# Design review: a minibinder against a MoaD/ThiS family protein

The starting design is a 63-residue minibinder that lays two helices against a MoaD/ThiS family protein from an Actinomycetes bacterium.

Target sequence: MKVNVTCFGVVREYLPAGSAGNRAEVELAEAATVGDLVDRLGAPRRLVFSLLVDGTRAGMEATLQDGSEVTLMPPFSGGQVGSSSNPRENIDSMS

Starting design: PLFSKEETKKFIRAILVIFEEAKSQGDKRMIRNVLSYARSQAKKEGNEELMRLYIRLRKKFNQ

Predicted starting complex, target first:
Amino acid sequence: MKVNVTCFGVVREYLPAGSAGNRAEVELAEAATVGDLVDRLGAPRRLVFSLLVDGTRAGMEATLQDGSEVTLMPPFSGGQVGSSSNPRENIDSMS
Amino acid sequence: PLFSKEETKKFIRAILVIFEEAKSQGDKRMIRNVLSYARSQAKKEGNEELMRLYIRLRKKFNQ
């Protein structure tokens, strides 16, 4: 089956070579999940903070269908809060 | 390259969904993080629609 993925932020770097803008069509096995899509792109699952399937929030376990529209959003910090060079920094100190 | 019109719509939808969920959970840290990200992307893209979204959500959070 084929799904359409739109990636933002750092997740965009894992789109297949030759992809147009922030978007690609990805071929998956039947009954593949969002997690399988992320694995197929080669992105670490922890780099994907929010998942939307057909405009609604979904989990990694959500099953995809042929023609599904998937949106992948990174963690929101401009850089990676959980993997920053300041491991003792907490989120309250960033506000 | 800059977001297409379709990519802009998908970005806006994602920001709204995340913001509303964080607000309903009282997760002020996530609200601030998603607002900061939306502002940064609106500036990078030079996109008035994204900037208006950011301003609207910022005001909603401050209520």

The binder's first helix crosses the target's strands, with Phe11, Ala14, Val17 and Ile18 over a largely hydrophobic surface of target Phe8, Leu52, Met73 and Phe76. Binder Lys10 and Glu21 form salt bridges with target Glu69 and Arg57. From the second helix, Met30, Val34 and Tyr37 cover the region around target Phe49 and Phe76.

All structures and binding outcomes here are computed, and none has been checked by experiment.

## 1. Positions 11 and 32

With isoleucine in place of both Phe11 and Arg32, the variant is predicted to bind far more weakly than the start and cannot be placed reliably on the target. Binder Phe11 lies against target Phe8 and Met73, while Arg32 has no lasting contact. Losing the broad aromatic ring is the likelier cause, though neither replacement is tested alone.

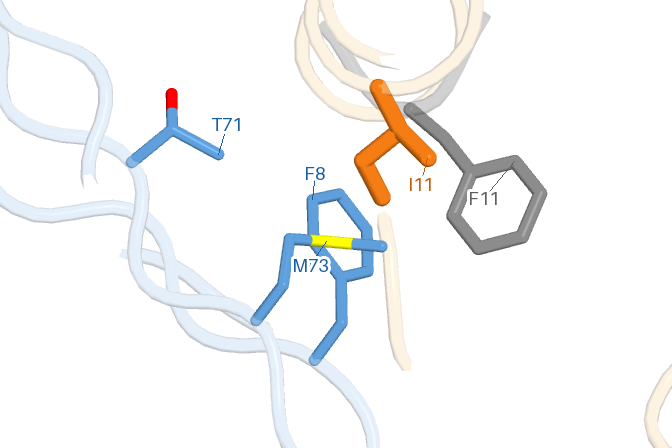
Isoleucine in place of Phe11, overlaid on the earlier pose near target Phe8, Thr71 and Met73, with the old side chain gray, the new one orange and target residues blue. In every panel, a dashed line is a polar contact in that particular model; a bond that most other predictions lack is treated as absent in the text.

## 2. Positions 1, 7 and 37

Aspartate in place of Pro1, valine in place of Glu7 and phenylalanine in place of Tyr37 give tighter predicted binding, and all are carried forward. Binder Val7 gives up glutamate's hydrogen bond to the backbone of target Asn22, but still touches Phe8 and Asn22 and adds target Thr6. A small nonpolar group may suit this spot beside an aromatic ring. Binder Phe37 keeps tyrosine's partners, and Asp1 stays clear of the target.

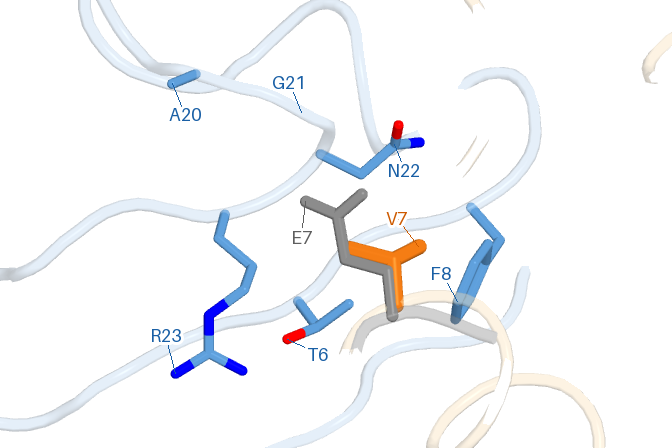
Valine in place of Glu7, near target Thr6, Phe8, Asn22 and Arg23.

## 3. Positions 3, 11 and 21

This variant has tyrosine in place of Phe3, isoleucine in place of Phe11 and glutamine in place of Glu21. It is predicted to bind far more weakly than the best design so far, with no trustworthy pose. Glutamine cannot keep the salt bridge to target Arg57, but the replacement shared with variant 1 points suspicion at binder Ile11.

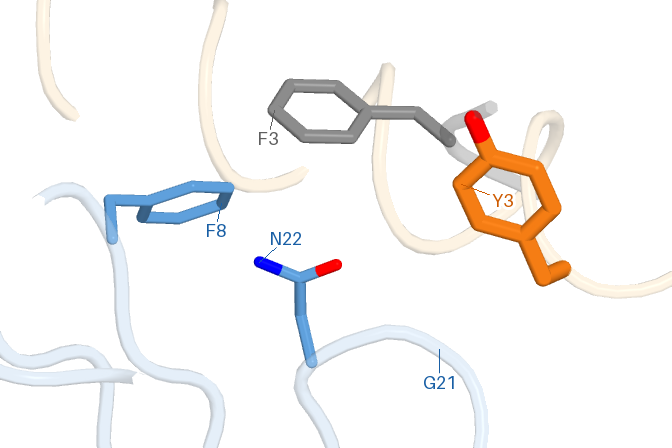
Tyrosine in place of Phe3, overlaid on the earlier pose near target Phe8, Gly21 and Asn22.

## 4. Positions 2, 41 and 44

Arginine in place of Leu2, asparagine in place of Gln41 and arginine in place of Lys44 tighten predicted binding, making this the best design so far. None of the new side chains holds a contact with the target here. Binder Lys44 sat near the like-charged target Arg12 and Arg44 does not, so repulsion may be eased, but the contacts explain little.

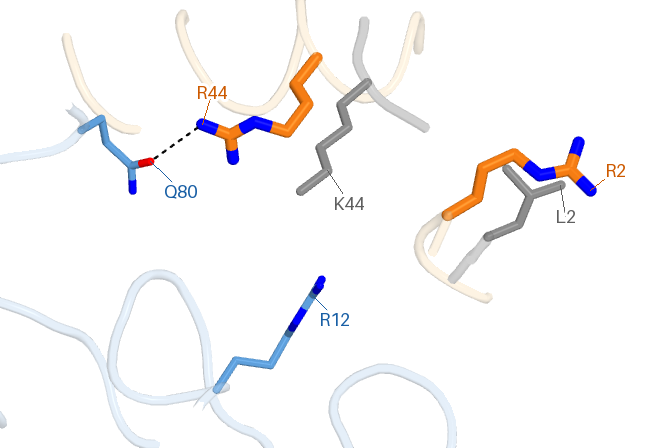
Arginine in place of Lys44 and Leu2, with target Arg12 and Gln80.

## 5. Positions 21 and 37

With arginine in place of Glu21 and tyrosine in place of Phe37, the design is predicted to bind more tightly, and both are kept. Binder position 21 trades its salt bridge with target Arg57 for a like-charged contact. Arginines can stack, which may soften the repulsion. Binder Tyr37 keeps target Met73, Pro74 and Phe76 but loses the contact Phe37 had come to make with Phe8. These changes do not readily account for the gain.

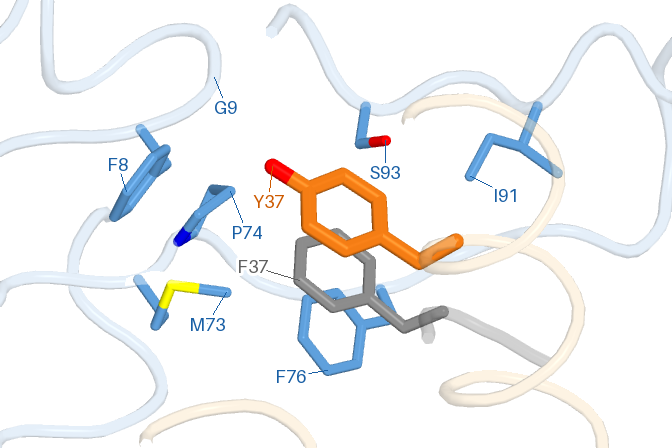
Tyrosine in place of Phe37, near target Phe8, Gly9, Met73, Pro74 and Phe76.

## 6. Positions 6 and 40

Threonine in place of Glu6 and arginine in place of Ser40 yield a variant predicted to bind more tightly, which becomes the best design so far. Binder Glu6 had formed a salt bridge with target Arg23 while lying close to the negative Glu69. Threonine still touches Arg23, and shedding the repulsion may outweigh losing the bridge. Binder position 40 has no lasting contact before or after.

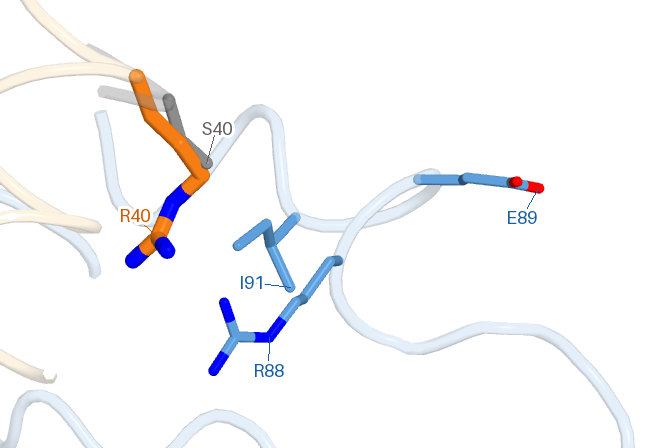
Arginine in place of Ser40, with target Arg88, Glu89 and Ile91.

## 7. Positions 31 and 33

Alanine in place of Ile31 and aspartate in place of Asn33 make predicted binding far weaker and leave the pose uncertain. Binder Ile31 has no regular target partner, and Asn33 only grazes target Phe76, so lost contacts are a poor explanation. Isoleucine may support the binder's own fold, or a charge may be unwelcome beside that ring.

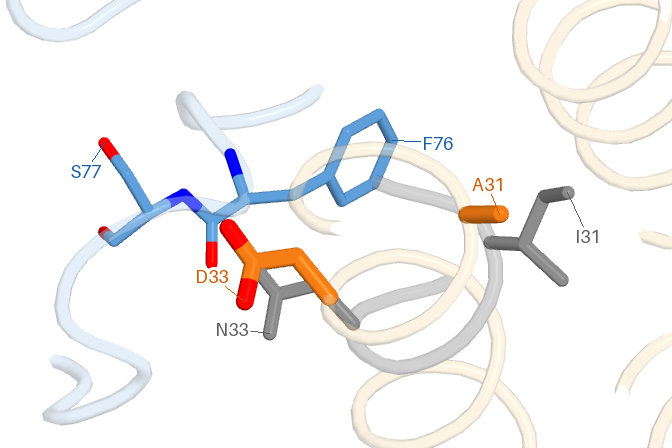
Aspartate in place of Asn33 and alanine in place of Ile31, with target Phe76 and Ser77.

## 8. Positions 10, 21 and 40

Given histidine in place of Lys10, leucine in place of Arg21 and lysine in place of Arg40, the binder is predicted to bind more weakly. Binder His10 hydrogen-bonds to target Arg23 and Glu69, but lacks lysine's salt bridge and its contact with Phe8. Binder Leu21 still touches target Arg57, and Lys40 remains free. The new hydrogen bonds apparently do not offset what is lost.

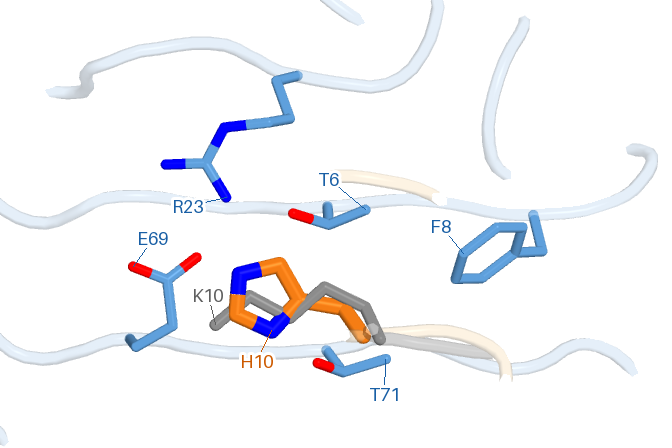
Histidine in place of Lys10, near target Thr6, Phe8, Arg23 and Glu69.

## 9. Positions 1 and 13

Predicted binding weakens with lysine in place of Asp1 and leucine in place of Arg13. Binder position 1 stays off the target. Binder Arg13 hydrogen-bonds to the backbone of target Gly55, whereas leucine can only rest against that residue, so the missing bond is a plausible cause.

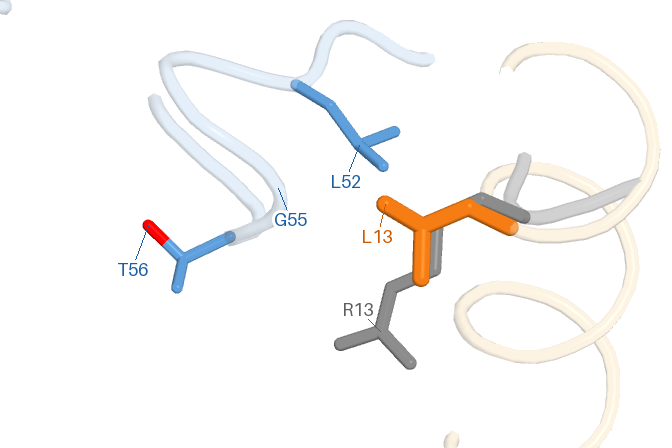
Leucine in place of Arg13, near target Leu52, Gly55 and Thr56.

## 10. Positions 3, 9 and 36

Tryptophan in place of Phe3, arginine in place of Lys9 and alanine in place of Ser36 leave predicted binding about the same, and none is kept. Binder Trp3 retains target Phe8 while losing Asn22, suggesting room for a larger ring. The other two positions do not engage the target.

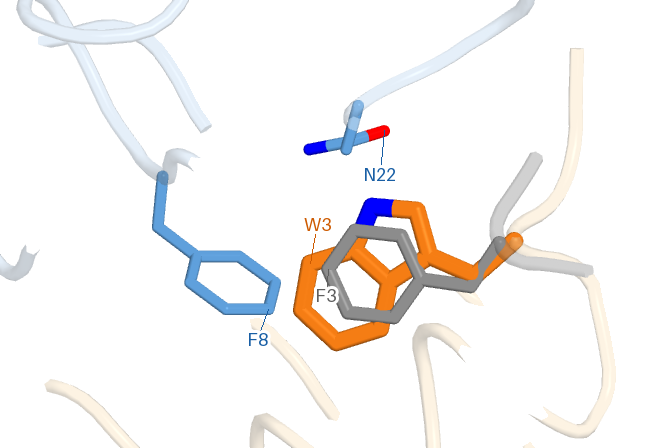
Tryptophan in place of Phe3, beside target Phe8 and Asn22.

## 11. Positions 18 and 21

With asparagine in place of Ile18 and glutamate in place of Arg21, predicted binding hardly changes, so the best design so far stands. Binder Asn18 loses target Met73, keeps Phe76 and hydrogen-bonds to Ser50 and Arg57, while Glu21 restores the salt bridge to Arg57. Polar bonds may be compensating for lost hydrophobic contact.

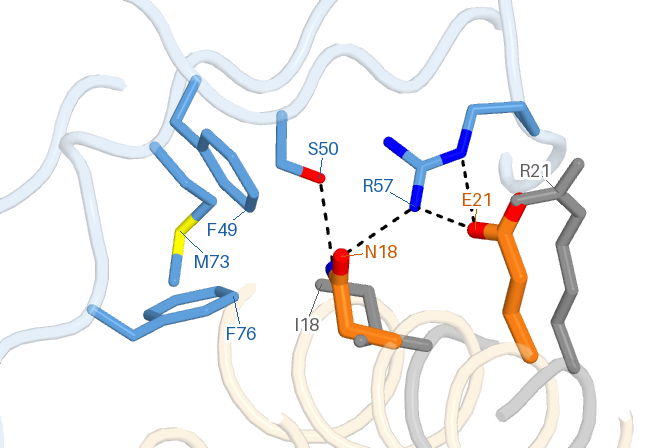
Asparagine in place of Ile18 and glutamate in place of Arg21, near target Ser50, Arg57, Met73 and Phe76.

## 12. Positions 3, 11 and 44

Asparagine in place of Phe3 and leucine in place of both Phe11 and Arg44 give far weaker predicted binding and no dependable placement. Both binder rings that meet target Phe8 are gone, as is a hydrogen bond that Arg44 by now makes to target Ser95. Any of these could matter, but the result again fits a need for an aromatic side chain at binder position 11.

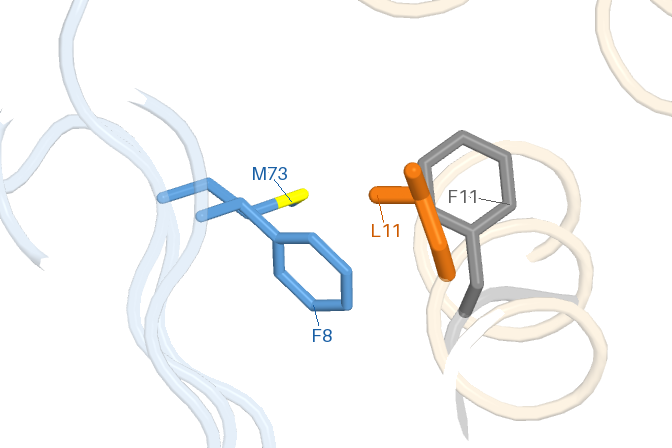
Leucine in place of Phe11, with target Phe8 and Met73.

## 13. Positions 3 and 10

A variant with tryptophan in place of Phe3 and alanine in place of Lys10 is predicted to bind about as tightly as the best design so far, and is not carried forward. Binder Ala10 still touches target Thr6 and Phe8, shedding both the salt bridge to Glu69 and the like-charge approach to Arg23. Those effects may cancel, or a new hydrogen bond from binder Trp3 to target Asn22 may compensate.

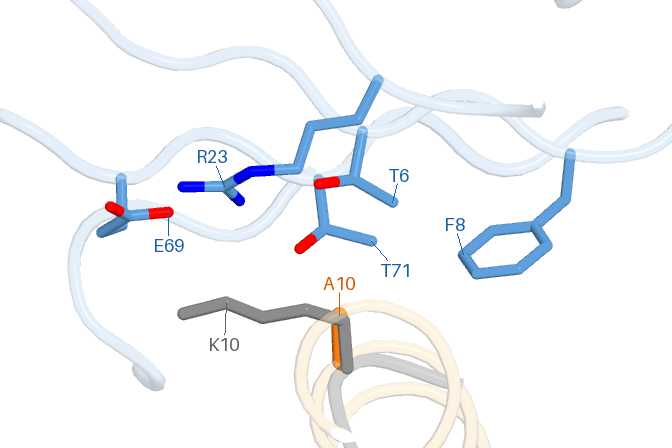
Alanine in place of Lys10, near target Thr6, Phe8, Arg23 and Glu69.

## 14. Positions 1, 10 and 30

Leucine in place of Asp1, glutamate in place of Lys10 and leucine in place of Met30 are together predicted to weaken binding greatly. Binder Glu10 hydrogen-bonds to target Thr71 but leaves Thr6 and Phe8, perhaps repelled by Glu69. Binder Arg13 also loses its bond to target Gly55. The leucines gain contacts, Leu1 with target Gly21 and Leu30 with Phe76, which makes the charge reversal the main suspect.

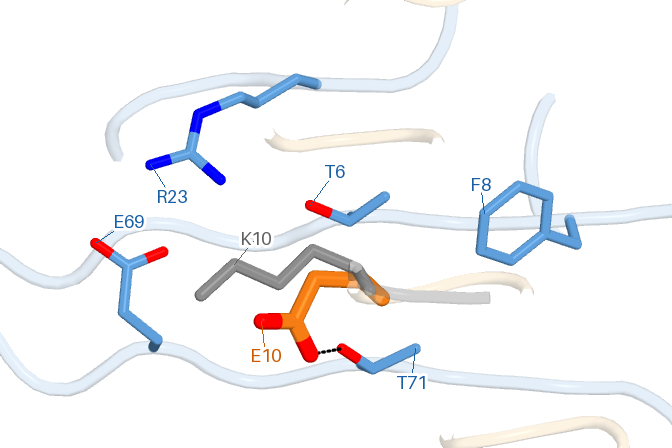
Glutamate in place of Lys10, near target Thr6, Phe8, Glu69 and Thr71.

## 15. Positions 17 and 30

With glutamate in place of Val17 and tryptophan in place of Met30, the variant is predicted to bind far more weakly, and its position on the target is unresolved. Binder Val17 covers target Leu52, where a charge would be costly to bury. Binder Met30 meets target Phe49, where tryptophan may be too bulky. Either could be responsible.

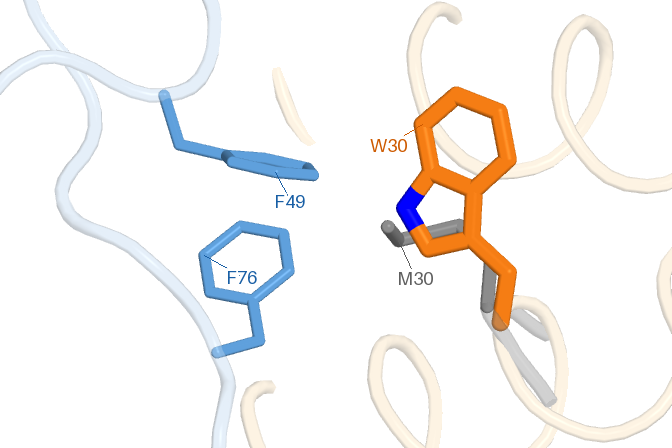
Tryptophan in place of Met30, overlaid on the earlier pose near target Phe49 and Phe76.

## 16. Positions 10 and 13

Tyrosine in place of Lys10 and lysine in place of Arg13 result in weaker predicted binding. Binder Tyr10 rests against target Glu69 and loses Thr6 and Phe8. Binder Lys13 only brushes target Leu52 and Gly55, without the backbone hydrogen bond, suggesting that positive charge alone cannot substitute for arginine.

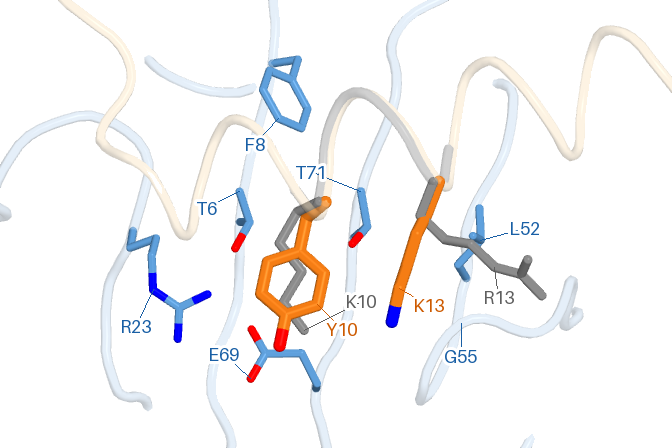
Tyrosine in place of Lys10 and lysine in place of Arg13, near target Thr6, Phe8, Leu52, Gly55 and Glu69.

## 17. Positions 13 and 21

The variant with isoleucine in place of Arg13 and lysine in place of Arg21 is predicted to bind more weakly. Binder Lys21 meets target Arg57 much as arginine does. Binder Ile13 makes only glancing contact and cannot bond to target Gly55, a loss common to every replacement tried there. Binder Ile18 also slips off target Met73.

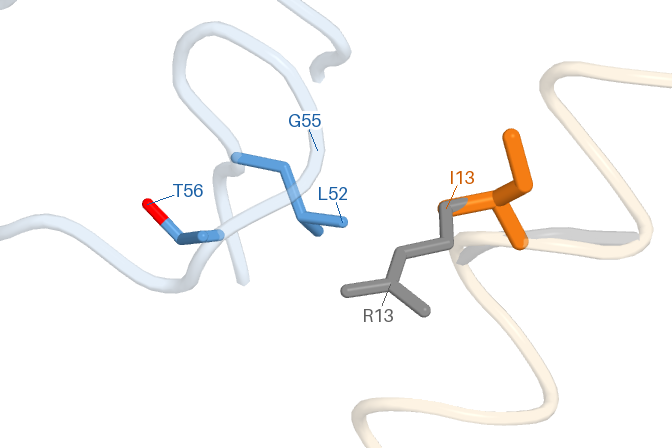
Isoleucine in place of Arg13, near target Leu52, Gly55 and Thr56.

## The final design

Variant 6 is the best overall, predicted to bind far more tightly than the start, with a confidently modelled interface. It carries Asp1, Arg2, Thr6, Val7, Arg21, Arg40, Asn41 and Arg44. Its Tyr37, restored to the starting residue, also hydrogen-bonds to the backbone of target Gly9.

Final sequence: DRFSKTVTKKFIRAILVIFERAKSQGDKRMIRNVLSYARRNAKREGNEELMRLYIRLRKKFNQ

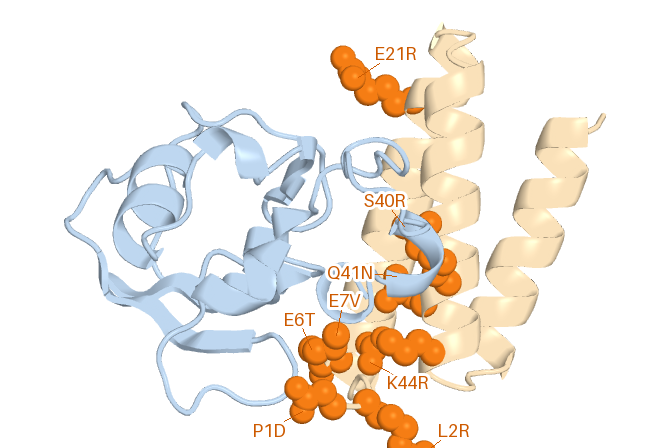
The final complex, with the target pale blue, the binder pale orange and side chains that differ from the start as orange spheres.

## What this target wants from a binder

Every variant combines replacements, so these preferences are inferences. The predictions favor hydrophobic cover of target Phe8, Leu52, Met73 and Phe76. On the binder, that means phenylalanine rather than isoleucine or leucine at position 11, aromatic rings at 3 and 37, and compact nonpolar residues at 7, 14, 17 and 34. They also favor arginine at 13, whose side chain can reach the backbone of target Gly55.

Salt bridges appear negotiable. Binder position 6 does well with neutral threonine, and 10 takes lysine or alanine, both of which keep contact with target Thr6 and Phe8. Positions 18 and 21 work as isoleucine with arginine, or as asparagine with glutamate.

The predictions disfavor glutamate at binder position 10, and less clearly histidine or tyrosine. They also argue against combining a charge at 17 with a bulky ring at 30, or alanine at 31 with aspartate at 33.